The target is translation initiation factor IF-1 from Chlorobium luteolum.

Target sequence: MAKEEAIEIEGVILEALPNAQFKVKLENSLEVLAHVSGKIRMHYIRILPGDKVKVQISPYDISKGRITYRYK

Starting nanobody, numbered sequentially along its chain: QVQLQESGGGLVQPGGSLRLSCAASGTTLSRNITGWYRQAPGKERELVASIFPLGLTNYAESVEGRFTISRDNVKNTLYLQMNSLKPEDTAMYYCRDFTRKSWGQGTQVTVSS

All structures and binding effects described here were predicted by computation, and none was measured.

The first candidate carried two mutations in the binder's CDR3, Phe98→Ser and Lys101→Leu. Phe98 had rested against the target's Ile9, Glu27 and Asn28, while Lys101 had formed a salt bridge with its Glu10. The pair was expected to help and became the running best. Ser98 still touched Ile9 and hydrogen-bonded to Glu27, and Leu101 lay against Glu10. The binder's Tyr37 also shifted its hydrogen bond from the backbone of Glu27 to the side chain. These contacts may have outweighed the lost salt bridge, but neither mutation could be credited alone.

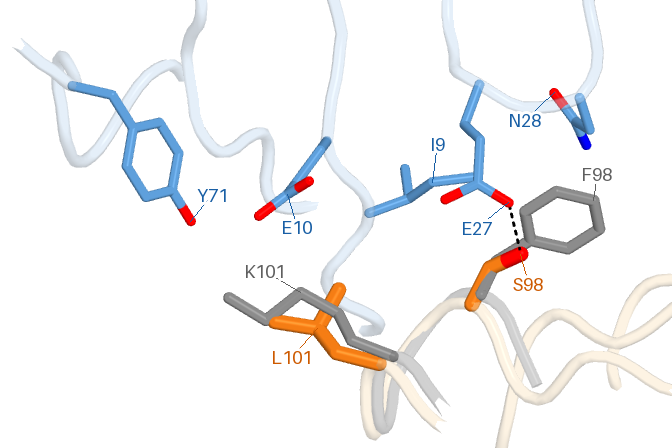
Phe98→Ser and Lys101→Leu near Ile9, Glu10, Glu27 and Asn28, with old side chains gray, new ones orange and target residues blue. Throughout, dashed lines are the polar contacts of just the one model drawn; a bond that most other predictions lack is treated as absent in the text.

Ser98→Met then replaced the small serine that had touched the target's Ile9 and bonded to its Glu27. This was expected to help, and the methionine was carried forward. It reached Ile9, Glu27 and Asn28 together, although the binder's Ser50 lost contact with Asn28. A long, flexible, nonpolar side chain probably filled this space better than serine.

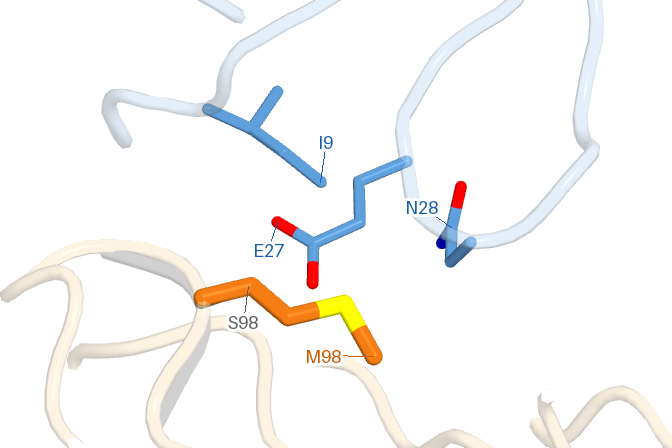
Ser98→Met beside the target's Ile9, Glu27 and Asn28.

The next candidate combined Arg96→Leu and Leu101→Phe in CDR3. Arg96 had made a salt bridge with the target's Glu27, and Leu101 had contacted its Glu10. The combination was expected to hurt badly and was dropped. No reliable binding arrangement emerged. Removing the positive partner of Glu27 was a plausible cause, though the bulkier phenylalanine could also have contributed.

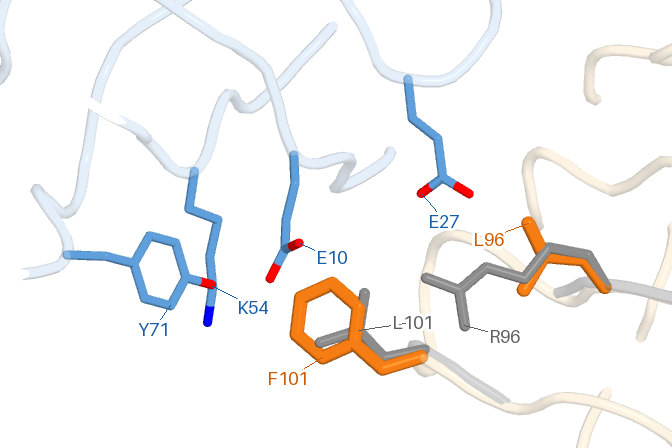
Arg96→Leu and Leu101→Phe, overlaid on the earlier design's pose, near the target's Glu10 and Glu27.

Leu101→Glu altered only the residue lying against the target's Glu10. It was expected to hurt, so leucine stayed. The glutamate gained a hydrogen bond to the target's Tyr71 but brought its negative charge close to that of Glu10, and the repulsion likely cost more than the bond returned.

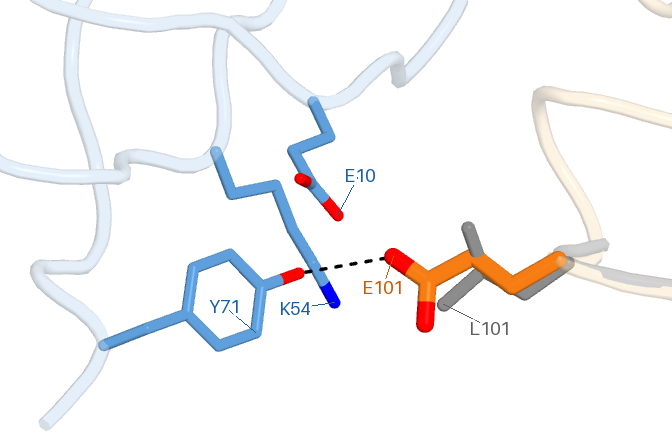
Leu101→Glu with the target's Glu10, Lys54 and Tyr71.

Another candidate paired Phe52→Leu in CDR2 with Arg96→Leu. In the running best, Phe52 sat against the target's Asn28, Leu30 and Ile62, and Arg96 paired with its Glu27. Together the mutations were expected to hurt severely, and neither was kept. The binder again could not be placed with confidence. Sharing Arg96→Leu with the earlier unplaced candidate cast suspicion on that mutation, although losing the aromatic ring may have mattered too.

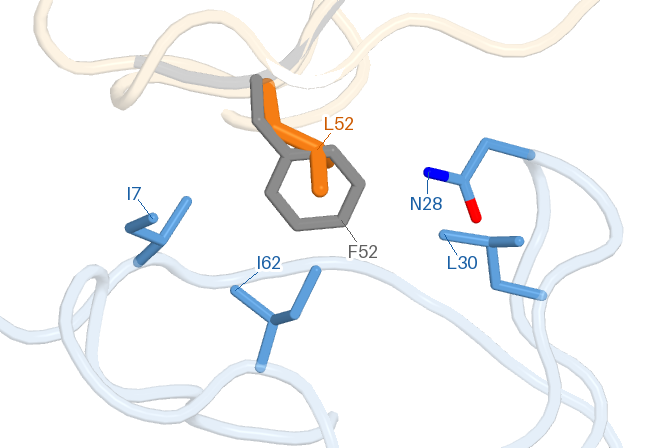
Phe52→Leu, superimposed on the earlier design's pose, near the target's Asn28, Leu30 and Ile62.

In CDR1, Ile33→Phe enlarged a residue that had nestled against the target's Ile7, Ile9 and Asn28. The larger side chain was expected to hurt and was set aside. Its ring touched Ile7, Ile9 and Ile57 but not Asn28, and the binder's Leu56 came away from the target's Ile62. The extra bulk may have disturbed the fit of the neighboring loop.

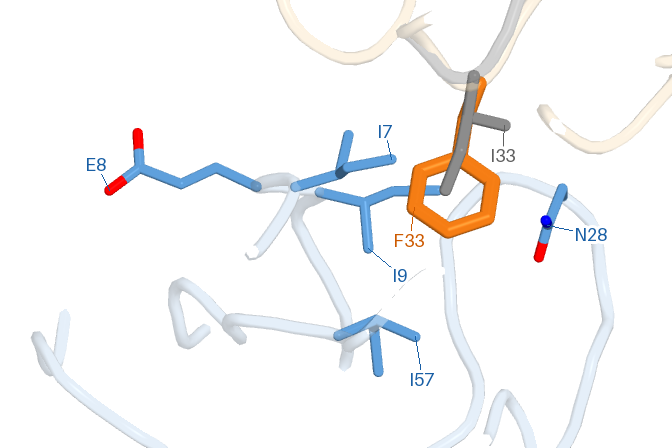
Ile33→Phe among the target's Ile7, Ile9, Asn28 and Ile57.

Arg96→Lys exchanged one positive residue for another at the salt bridge to the target's Glu27. This was expected to hurt greatly, and arginine was retained. Lysine still formed the bridge and also pressed against Glu27, so the contacts did not explain the loss. Arginine's longer reach and flat guanidinium group, which can donate several hydrogen bonds, may have mattered beyond charge alone.

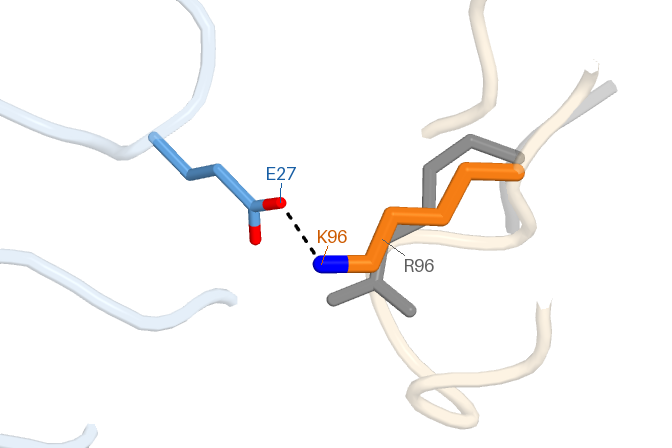
Arg96→Lys opposite the target's Glu27.

Thr99→Ala shortened a CDR3 residue that had leaned on the target's Glu8 and hydrogen-bonded to its backbone. A large effect was predicted: the mutation was expected to hurt, and it went no further. Alanine only grazed Glu8, and the bond disappeared. Threonine's hydroxyl and snug fit probably anchored the loop to this target strand.

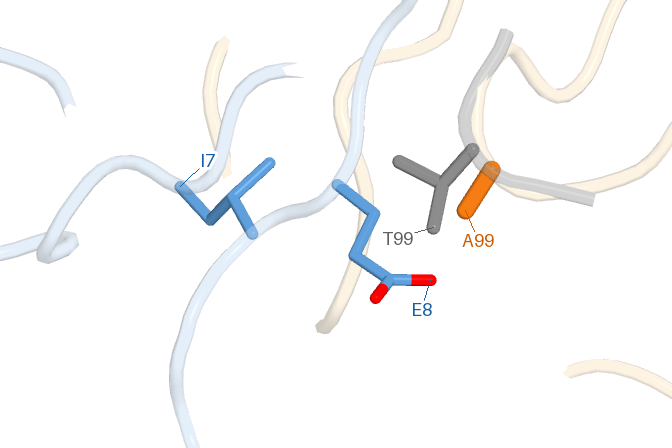
Thr99→Ala beside the target's Ile7 and Glu8.

Phe52→Tyr added a hydroxyl to the CDR2 ring that lay against the target's Asn28, Leu30 and Ile62. The addition was expected to help, making this candidate the running best. Tyrosine kept all three contacts and hydrogen-bonded to Asn28. The binder's Ser50 regained its own bond to Asn28, while Ile33 lost touch with that residue. Tyrosine seemed to suit a site where a polar amide adjoined nonpolar side chains.

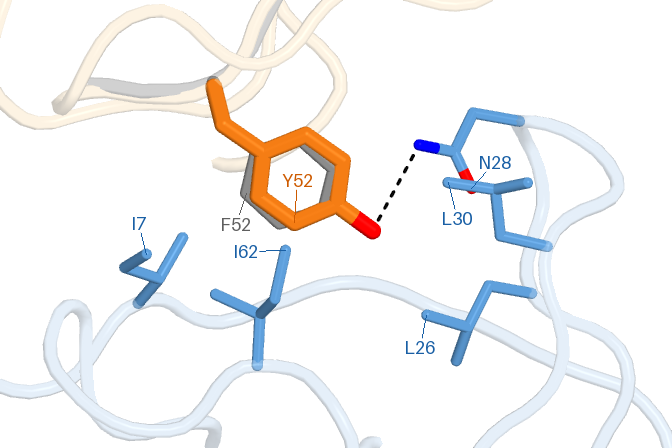
Phe52→Tyr with the target's Asn28, Leu30 and Ile62.

Ile33→Pro changed the CDR1 residue that now contacted the target's Ile7 and Ile9. Proline was expected to hurt badly and was not adopted. The prediction gave no dependable placement of the binder. Because proline restricts the backbone and lacks an amide hydrogen, it may have distorted the local structure as well as reducing nonpolar contact.

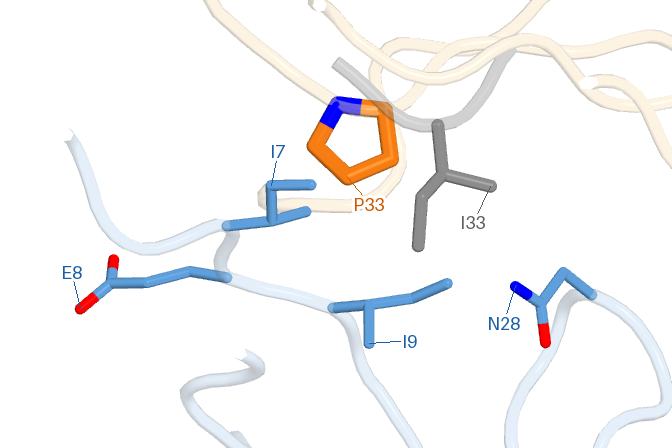
Ile33→Pro near the target's Ile7, Ile9 and Asn28.

Arg31→Tyr in CDR1 came together with Thr99→Val in CDR3. Arg31 had hydrogen-bonded to the backbone of the target's Glu4, and Thr99 to that of its Glu8. The two were expected to hurt substantially, leaving the running best unchanged. Both bonds vanished, as did the one from the binder's Ser50 to the target's Asn28. Tyr31 settled against the target's Lys3, and Val99 merely brushed Ile7 and Glu8. Valine resembles threonine in shape but has no hydroxyl, so the result agreed with the alanine candidate, though the tyrosine's share was unknown.

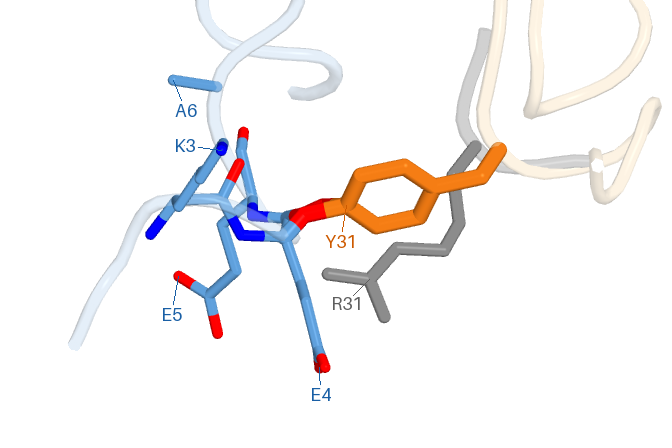
Arg31→Tyr near the target's Lys3, Glu4 and Glu5.

The following candidate joined Ile33→Val with Met98→Phe. Ile33 had touched the target's Ile7 and Ile9, and Met98 its Ile9, Glu27 and Asn28. This pairing was expected to hurt markedly and was discarded. Val33 kept Ile9 and reached Asn28 but lost Ile7. Phe98 contacted the same residues as methionine, while the binder's Tyr37 no longer packed against Glu27. Thinner coverage of Ile7, a rigid ring crowding Glu27, or both could have been responsible.

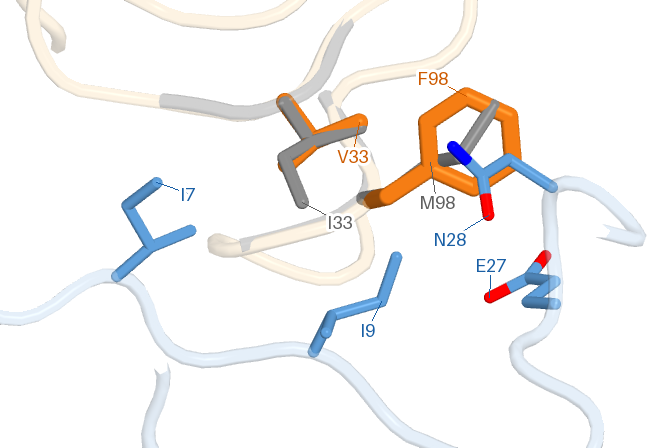
Ile33→Val and Met98→Phe with the target's Ile7, Ile9, Glu27 and Asn28.

Pro53→Thr replaced a CDR2 residue resting on the target's Ile7. It was expected to hurt, and proline remained. Threonine still touched Ile7, but the binder's Ser50 lost its hydrogen bond to the target's Asn28. Proline's rigidity may have held the loop in a useful shape.

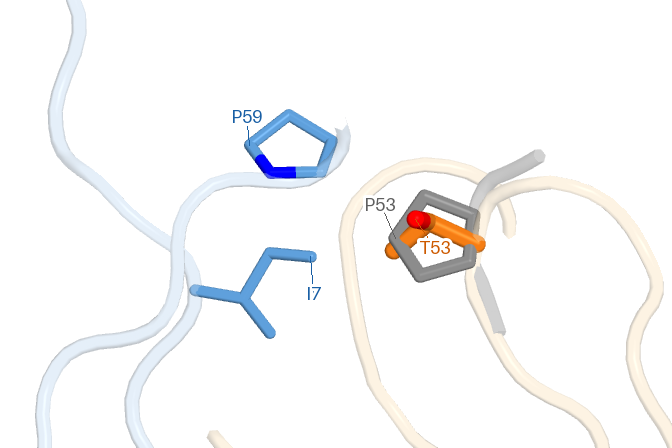
Pro53→Thr beside the target's Ile7 and Pro59.

Arg31→Lys kept the charge of the CDR1 residue bonded to the backbone of the target's Glu4. It was expected to make little difference, and the running best stood. Lysine lost the bond and only skimmed the target's Glu5 and Ile7, suggesting that the bond contributed little.

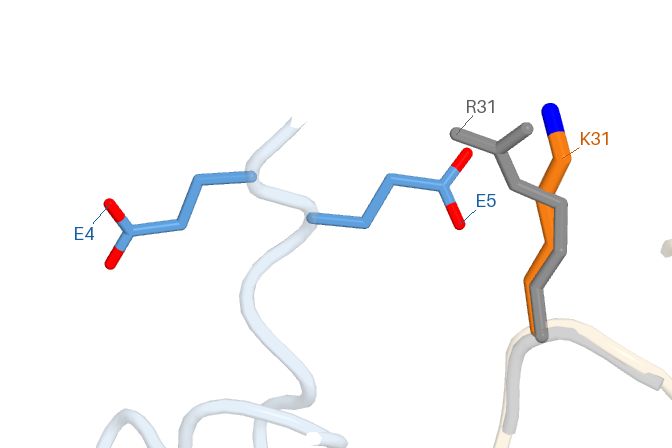
Arg31→Lys near the target's Glu4 and Glu5.

Ile33→Thr in CDR1 was combined with Ser50→Asp in CDR2. Ile33 had covered the target's Ile7 and Ile9, while Ser50 had touched and hydrogen-bonded to its Asn28. These mutations were expected to hurt severely and were left behind. No trustworthy arrangement of the complex was found. A polar group on the isoleucine patch, or an added negative charge facing an acidic part of the target, might have been to blame.

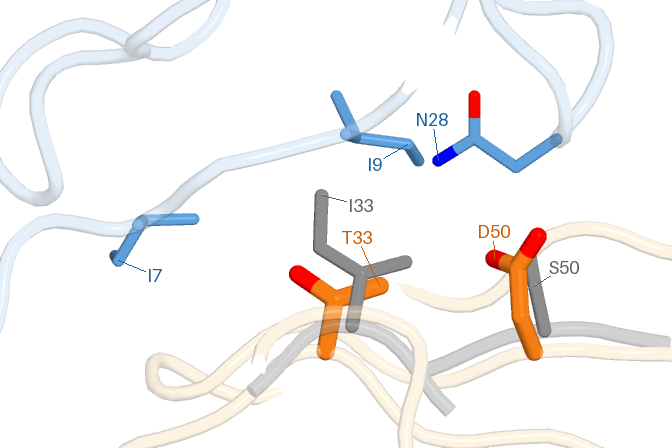
Ile33→Thr and Ser50→Asp near the target's Ile7, Ile9 and Asn28.

Arg31→Ser removed both length and charge from the residue that reached the backbone of the target's Glu4. The change was expected neither to help nor to hurt appreciably, so arginine stayed. Serine made only glancing contact with the target's Ile7. As with lysine, the result implied that position 31 carried little of the interface.

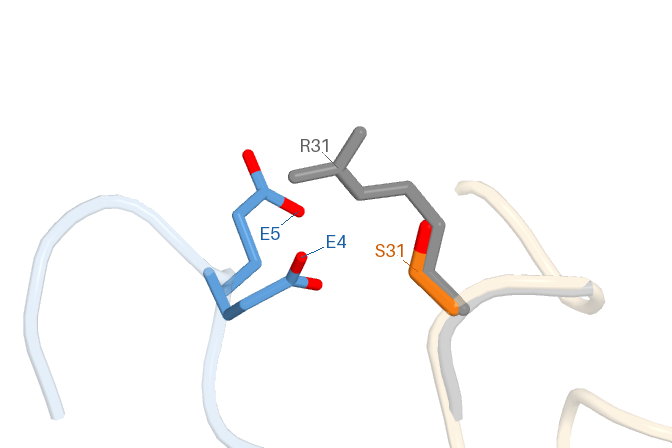
Arg31→Ser near the target's Glu4 and Glu5.

Tyr52→Phe and Leu54→Val were then made together in CDR2. Tyr52 had bonded to the target's Asn28 amid contacts with Leu30 and Ile62, and Leu54 had lain against its Pro59 and Tyr60. The pair was expected to hurt and was not kept. Phe52 preserved the packing, but both it and the binder's Ser50 lacked hydrogen bonds to Asn28, and Val54 scarcely reached Pro59. This matched the earlier preference for tyrosine, although the shorter valine may have added to the loss.

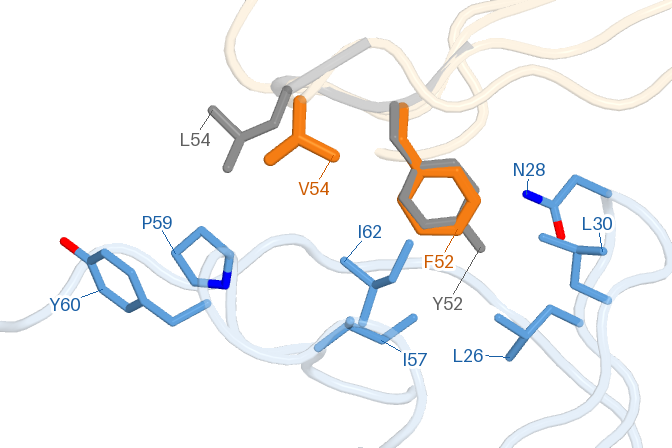
Tyr52→Phe and Leu54→Val with the target's Asn28, Leu30, Pro59, Tyr60 and Ile62.

The best design overall therefore differed from the start by Phe52→Tyr, Phe98→Met and Lys101→Leu. It was expected to bind far better than the starting nanobody, and its interface was predicted with confidence.

Final sequence: QVQLQESGGGLVQPGGSLRLSCAASGTTLSRNITGWYRQAPGKERELVASIYPLGLTNYAESVEGRFTISRDNVKNTLYLQMNSLKPEDTAMYYCRDMTRLSWGQGTQVTVSS

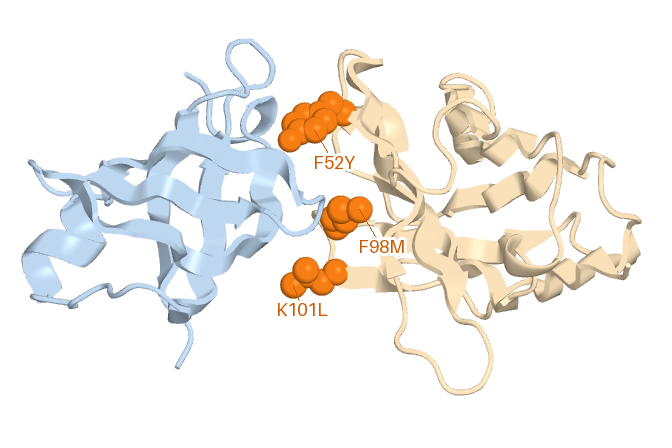
The final complex, with the target pale blue, the binder pale orange and side chains that differ from the start as orange spheres.

Taken together, the predictions favored a binder that surrounded the target's Glu27 and Asn28 with polar partners and covered the nonpolar residues nearby. In the binder, this meant arginine at 96 for the salt bridge to Glu27, threonine at 99 for the backbone of Glu8, and tyrosine at 52 to bond to Asn28 while contacting Leu30 and Ile62. Isoleucine at 33 suited Ile7 and Ile9, flexible methionine at 98 spanned Ile9, Glu27 and Asn28, and proline was preferred at 53. The binder's Tyr37, Ser50, Leu54 and Asn58 made supporting contacts, though none was varied alone. Leucine served at 101, and position 31 tolerated lysine or serine.

The predictions argued against replacing the binder's Arg96, even with lysine, removing the hydroxyl at 99, putting a bulky ring or proline at 33, and placing a negative charge at 101 beside the target's Glu10.